Side-chain swaps in a nanobody designed against a bacterial IclR family transcriptional regulator

Target: MRSTERDDRVSMIGRVDAVLGALGSRAETLGISEIARRTGIPKASTSRIVAELVEHGYLERTDAGVGLGLRLFELGGRAARPLDLRRLALVHMADLRGATGQTVHLAVLEGTEVVYIEILRSRSTPPLPSRVGGRVPAYATGVGKALLADLPPERLEAHLPERLVPVGPRTVTDRELLVRELAGIRERRISYEREESAPDVGCAAVAIRGEDGEPIAAISVSVHLGSADLAALGIAVATAANAIAREAAKARYRGAGGSARRRRQAR

Starting nanobody: DVQLVESGGGVVQPGGSLRLSCVASGYTLSSSSMGWYRQAPGKEREKVAHIYLFGGTDYADSAKGRFTISRDESKNTVYLQMNSLRPEDTAAYYCRAERYPSGKDYWGQGTLVTVSS

Computed backbone of the complex, before any changes:
Amino acid sequence: MRSTERDDRVSMIGRVDAVLGALGSRAETLGISEIARRTGIPKASTSRIVAELVEHGYLERTDAGVGLGLRLFELGGRAARPLDLRRLALVHMADLRGATGQTVHLAVLEGTEVVYIEILRSRSTPPLPSRVGGRVPAYATGVGKALLADLPPERLEAHLPERLVPVGPRTVTDRELLVRELAGIRERRISYEREESAPDVGCAAVAIRGEDGEPIAAISVSVHLGSADLAALGIAVATAANAIAREAAKARYRGAGGSARRRRQAR
Amino acid sequence: DVQLVESGGGVVQPGGSLRLSCVASGYTLSSSSMGWYRQAPGKEREKVAHIYLFGGTDYADSAKGRFTISRDESKNTVYLQMNSLRPEDTAAYYCRAERYPSGKDYWGQGTLVTVSS
């Protein structure tokens, strides 16, 4: 076995993924030397990869350095499943924000994380690090816990990392305690979160259930901790979640891991 | 390869200040919870300061009000600003990263801080 094979493996696609991943978590640009340092890819190889990605529009060069290119926005605009969910949910998210005056999130579960599909912000909620397309550990968020709680129990372990890293000041890092909390969320249907992903933030979240009873997404409100009654907000969130679930059923929307649905026979 | 490299240690008089830096390579700091630990001769390593994945900080009682942890994502660097230093702050200071999602735990080699008149 060559010394650079499977354990040190850096396929061309793997290198491209690493370069793209080093960029853009905060609309930043980086120099070639910094990209190389973050990825562990040699500077010469990094320079060649970046040049090719710029040629294809995945990256762009500016005076400040290298950043993500317009081609990625174009391709993202074709990701039908997240965009269809957003379209179904948007009016109900807007109603929820109007009724509560609070920031509203829509998220889906992917692996051990949630991905935010849409965020409707409010000035009443402190600034949050969340952004559309951003990822957060599922176990450390209200939306994530709502999604995890609604999974069949036999599937939960596949969505938890081996170790629960502290994400915020109050992250639940004891696995057995987390499982007990998820069981409670399953019973009451509302996930509450206080400072688990960020300081000074409270959240109420509810999973949106597909026709098969499995979660397709979760919706939440976020508040400055102590500024509002989370229990009352949870009821409003549940109402919005139910409305979105009805829209998804009418549209025959399927989540990423949804069960096969019997086809409607032509008659 | 993930590496954490500390710098900024040195000798300083009581009441002085130092700024420690921890530069990461092989990954991006925004995917980690970061901390500073210290170990004085003959003592166990103890937590000094911690910065969570999306902000928020926590400090040992001995550091509150005197030390500030911060992060500069443009430089892939975590700092510990240490003010009003005391002889009991003398120790080797280590940077720690808890990388998400793997959960892997990484330590730097340390930088020495000596507070003496």

Residues are numbered sequentially along each chain, not by an antibody scheme. The nanobody's framework and CDR1 meet the target's helical R37 and R38. CDR2 and CDR3 cover a largely nonpolar patch formed by the target's strand residues V136 and P137 and loop residues V165 to P169, with the charged E113, R135 and R163 nearby.

All structures and binding effects here are inferred by computation, not observed in experiments. Each step alters the nanobody and is compared with the baseline, the best design so far.

1. L53->M changes a CDR2 leucine that packs on target P137 and V167 and makes a backbone hydrogen bond with V167. The swap is predicted to be beneficial and enters the baseline. M53 packs on the same residues, while the hydrogen bond and F54's contact with target P137 drop out of this model. Flexible methionine may fit the patch better, though the contacts show no clear gain.

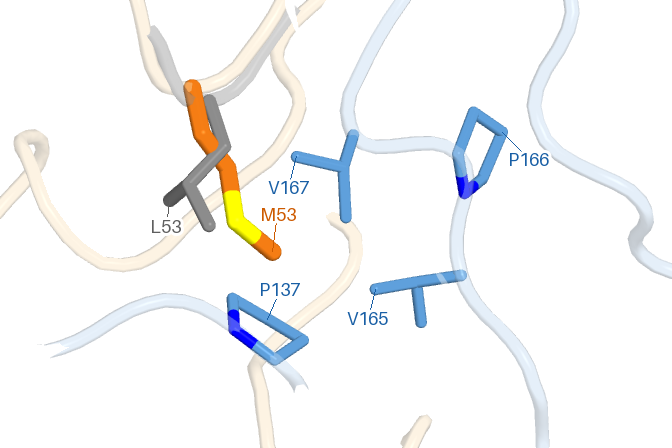
L53->M beside target P137 and V165 to V167, with the old side chain gray, the new one orange and target residues blue. In every panel, a dashed line is a polar contact in that particular model; the text counts only contacts that most of the models share.

2. Y52->A and Y100->F come together. In CDR2, Y52 lies along target P166 to P169. In CDR3, Y100 hydrogen-bonds to target T112 and packs on E113, P137, Y139, P161 and V165. The pair scores far below the baseline and is dropped. No reliable binding mode emerges, plausibly because alanine cannot cover the loop as a ring does.

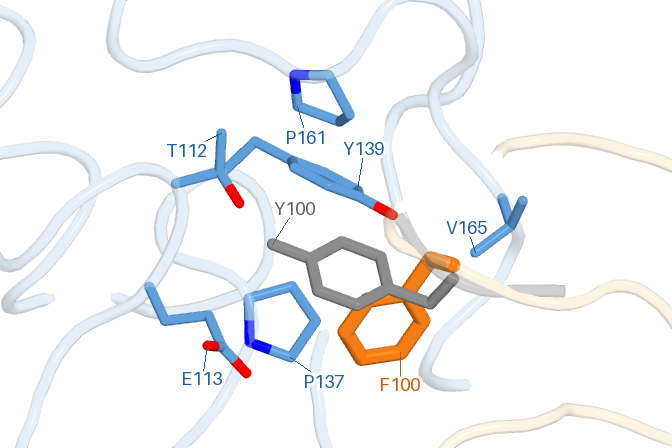
Y100->F overlaid on the baseline pose, near target T112, E113, P137 and Y139.

3. G26->S alters a CDR1 glycine whose backbone bonds to that of target R37, and F54->I replaces a CDR2 ring resting on target P129, V136 and V167. The combination is computed to be strongly unfavorable and is discarded. Its placement on the target is uncertain, and either swap could be responsible.

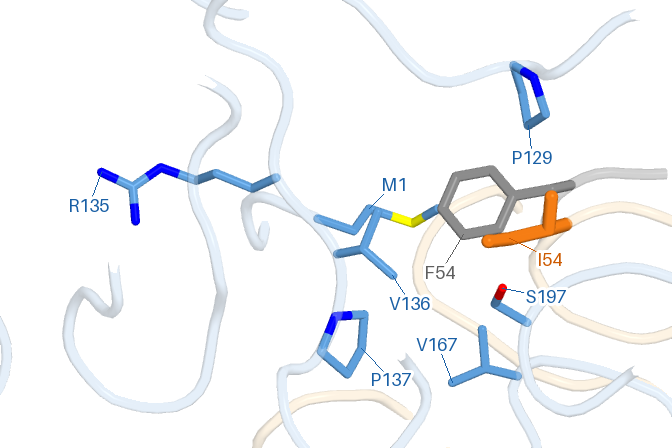
F54->I among target P129, V136, P137 and V167.

4. F54->I alone replaces the same ring on target P129, V136 and V167. It is predicted to be deleterious and is not kept. Again the model finds no dependable pose, perhaps because branched isoleucine cannot reproduce a broad, flat surface. The steeper fall in step 3 suggests that G26->S adds its own cost.

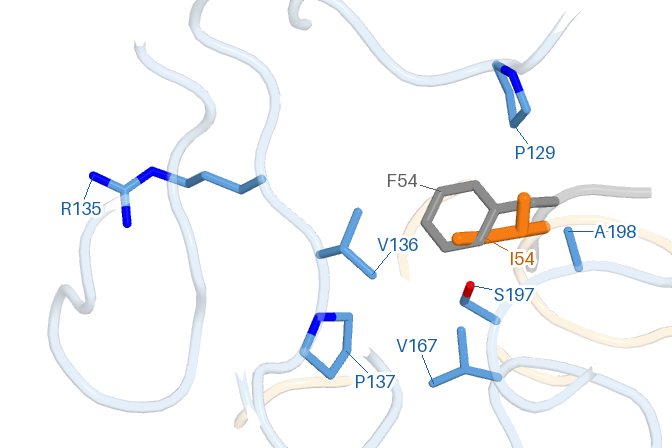
F54->I near target P129, V136, V167 and S197.

5. Y100->F alone removes the hydroxyl from the ring that bonds to target T112 and packs around P137. The swap is predicted to be neutral, so the baseline stands. F100 loses the hydrogen bonds and some packing but stays on target P137 and Y139. The hydroxyl appears dispensable, which points to Y52->A as the main problem in step 2.

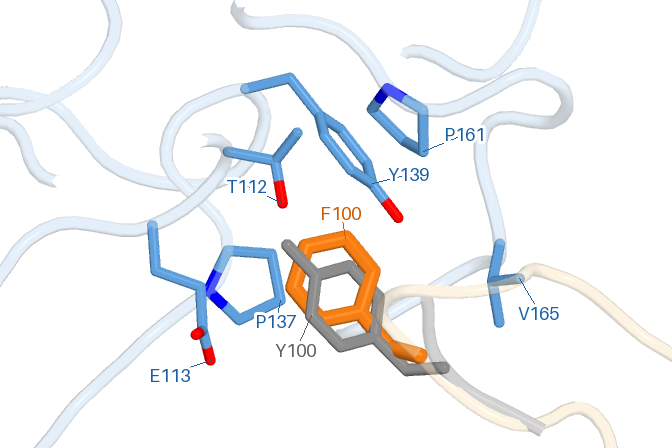
Y100->F beside target T112, P137 and Y139.

6. Y100->F, again at the ring bonded to target T112, is joined by D105->E, which lengthens a CDR3 acid salt-bridged to target R163. The pair scores level with the baseline and is not adopted. F100 packs on target E113, P137 and Y139, while E105 finds no lasting partner. That salt bridge seems to matter little.

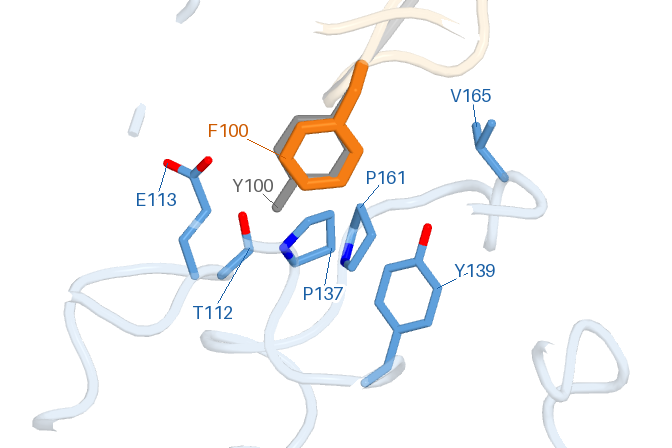
Y100->F with target T112, E113, P137 and Y139.

7. G26->R and Y100->R put arginines in place of the glycine bonded to target R37 and the ring on target P137. The result is predicted to be strongly deleterious and is set aside. No convincing complex forms. One new charge may be repelled by the target's R37 and R38, and the other may suit the nonpolar patch poorly, but their effects cannot be separated.

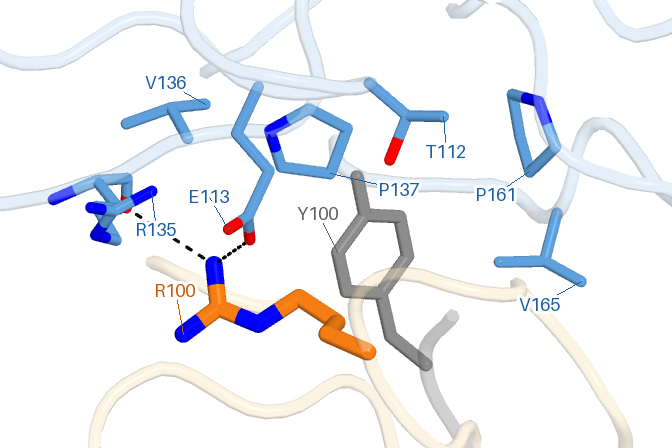
Y100->R near target E113, R135, P137 and V165.

8. E98->R and P101->Y change CDR3 residues that only brush the target, E98 at R163, V165 and P166, and P101 at T112 and P161 to R163. This design scores far below the baseline and goes no further. The model cannot place it with confidence. A positive charge near target R163 or a bulky ring replacing proline could each disturb the loop.

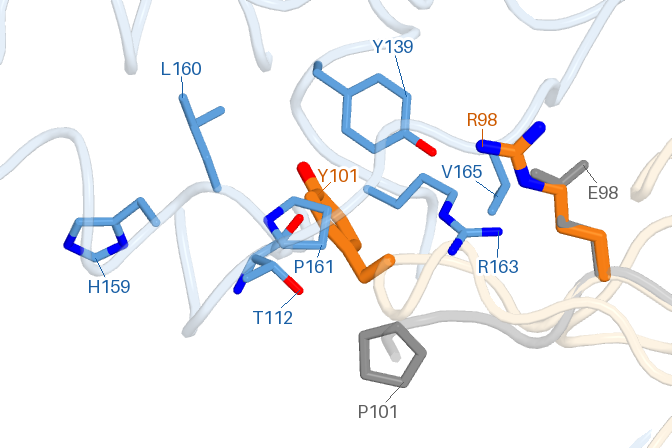
P101->Y and E98->R overlaid on the baseline pose, near target T112, P161, R163 and V165.

9. R99->M and P101->R alter the CDR3 arginine that grazes target V165 and the proline lightly touching target T112 and P161 to R163. The pair is computed to be favorable and becomes the baseline. M99 still only grazes V165, but R101 forms a salt bridge with target E113, despite the nearby positive R135. F54 trades target V167 for S197 and A198, and Y100 gives up its bonds to target T112 while gaining V167. The salt bridge is an appealing explanation, but neither swap is tested alone.

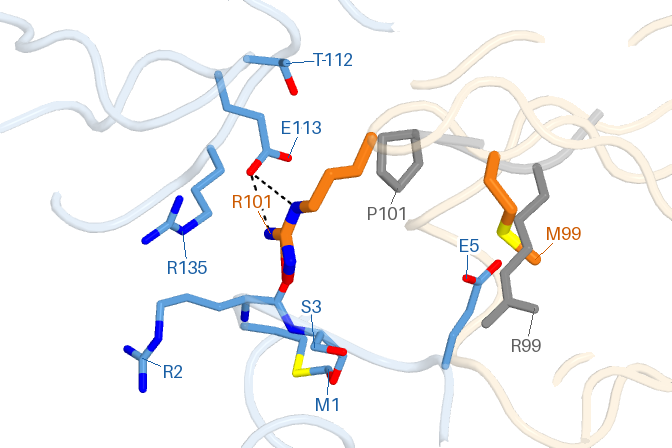
P101->R and R99->M, with target T112, E113 and R135.

10. Y100->D puts a small acid in place of the ring now packed on target P137, V165 and V167. The swap is computed to be highly unfavorable and is rejected. D100 packs only on target P161 and V165, and both E98's salt bridge and G103's backbone hydrogen bond to target R163 disappear. A carboxylate is probably too small and too costly to strip of water for this patch.

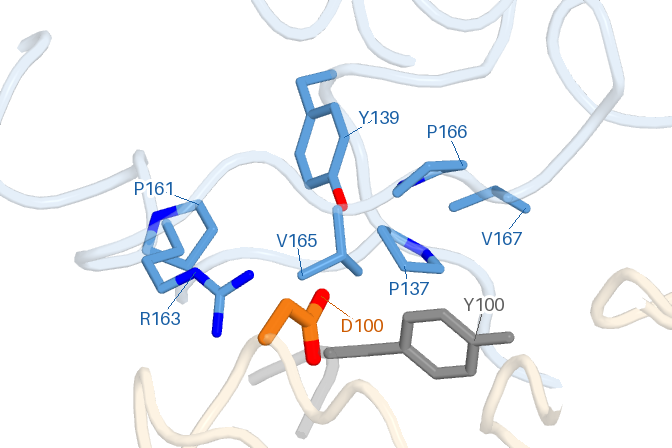
Y100->D among target P137, P161, V165 and V167.

11. R96->Y and D105->Q remove CDR3 charges near target R163, the first repelling it and the second salt-bridged to it. The predicted effect is neutral, leaving the baseline unchanged. Y96 makes no persistent contact, Q105 skims R163, and the hydrogen bonds from S33 to target P166 and from G103 to target R163 lapse. Lost repulsion and lost attraction may roughly cancel.

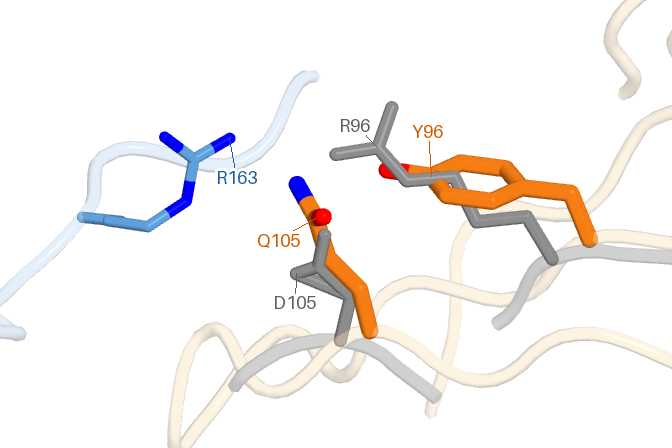
D105->Q and R96->Y near target R163.

12. S31->D changes a CDR1 serine with no stable target contact, and Y100->F changes the ring on target P137, V165 and V167. The design scores above the baseline, and both swaps carry forward. F100 keeps the same partners, D31 still has none, and framework K75 loses a hydrogen bond to target R37. The contacts do not explain the gain. Y100->F was neutral earlier, but on a different baseline, so neither swap can claim the credit.

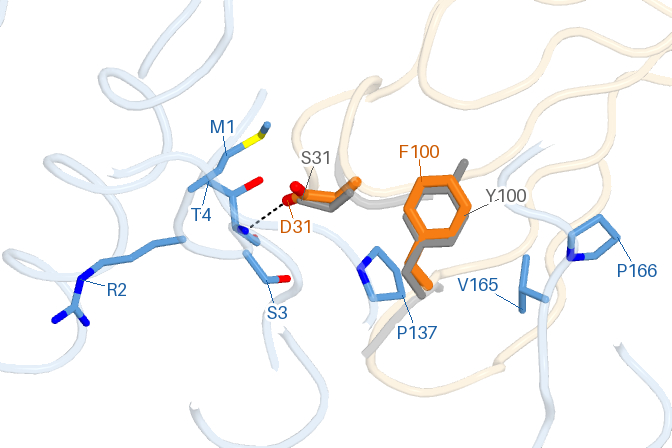
Y100->F and S31->D, with target M1 to T4, P137, V165 and P166.

13. D31->E lengthens the CDR1 acid that lacks a steady partner, and R96->K replaces the arginine near target R163. The pair is predicted to be neutral and is left behind. Neither new residue engages the target consistently, and framework E73 loses its salt bridge to target R26. Both swaps preserve charge at peripheral positions, which may be why they matter little.

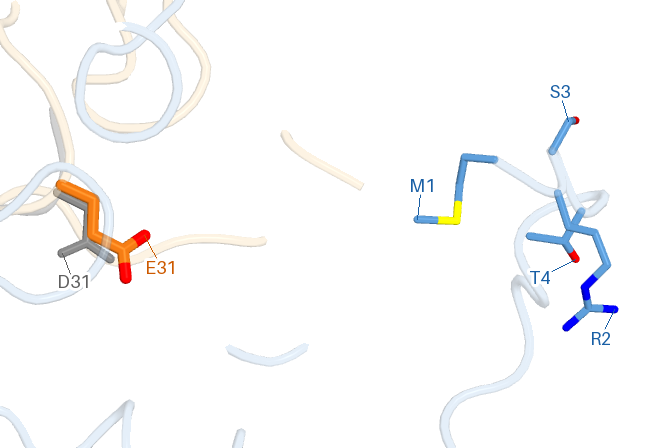
D31->E near target M1 to T4.

14. F100->Q substitutes a polar amide for the ring on target P137, V165 and V167. It scores far below the baseline, which keeps F100. Q100 still packs on P137 and V165 and hydrogen-bonds to the backbone of target P166, but M53 slips off target V136, and F54 off target S197 and A198. The new bond apparently cannot replace a ring that may also help seat CDR2.

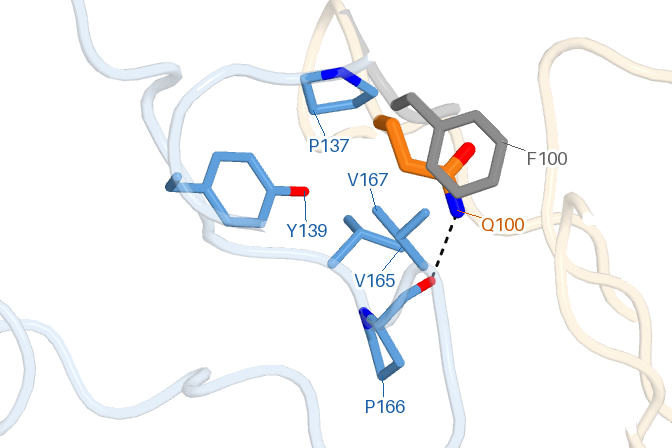
F100->Q beside target P137 and V165 to V167.

15. F54->L replaces the ring on target P129, V136, S197 and A198, while R101->G removes the side chain salt-bridged to target E113. Together they are predicted to be deleterious, and neither is retained. L54 keeps those contacts except V136, and G101 just reaches target T112 and P161. Reduced packing, the missing salt bridge or both could account for the decline.

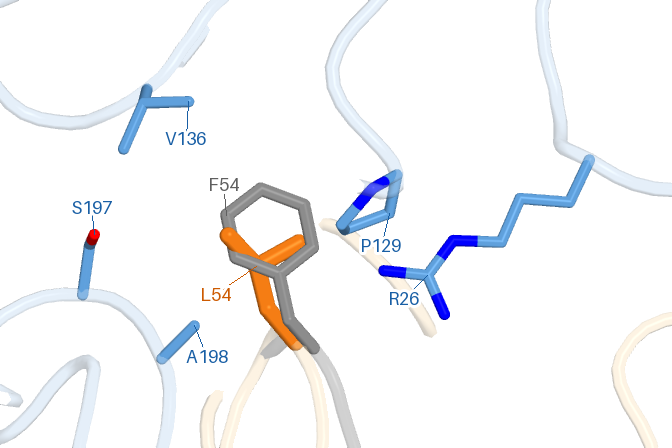
F54->L among target P129, V136, S197 and A198.

16. E98->W replaces the CDR3 acid that salt-bridges to target R163 and packs on V165. The swap scores about even with the baseline, so E98 stays. W98 packs on target V165 and P166, while F100 loses V165. New nonpolar contact may offset the lost charge pair.

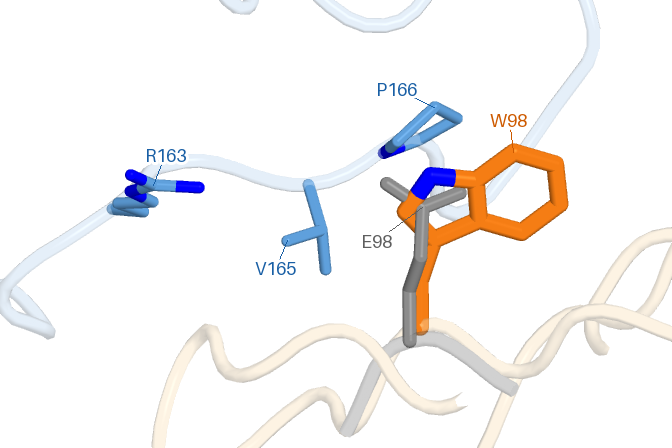
E98->W beside target R163, V165 and P166.

The best design is the baseline from step 12, carrying S31->D, L53->M, R99->M, Y100->F and P101->R. It scores far above the starting nanobody, although its predicted interface is only moderately confident.

Final nanobody: DVQLVESGGGVVQPGGSLRLSCVASGYTLSDSSMGWYRQAPGKEREKVAHIYMFGGTDYADSAKGRFTISRDESKNTVYLQMNSLRPEDTAAYYCRAEMFRSGKDYWGQGTLVTVSS

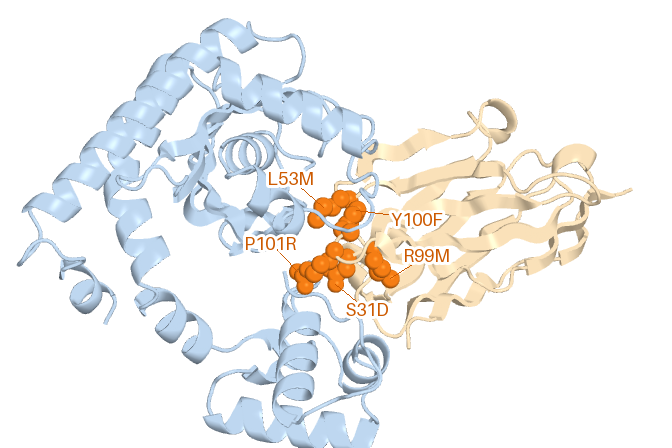
The final complex, with the target pale blue, the nanobody pale orange and side chains that differ from the start shown as orange spheres.

The predictions favor a binder that covers the target's nonpolar patch with large hydrophobic side chains. That means an aromatic ring at binder position 100, over target P137, V165 and V167, with the hydroxyl optional. In CDR2 it means methionine at 53, phenylalanine at 54 against target P129 and V136, and probably tyrosine at 52 along target P166 to P169.

Around this core, the models favor R101 facing target E113, introduced together with M99, and keep the backbone bonds from binder G26 and Y27 to target R37 and R38. Binder positions 96 and 105 appear tolerant, and 98 accepts glutamate or tryptophan. The predictions argue against aspartate or glutamine at 100 and isoleucine at 54. They also disfavor shrinking Y52, replacing G26, leucine at 54 and arginine at 98 or 100, although those swaps appear only alongside others.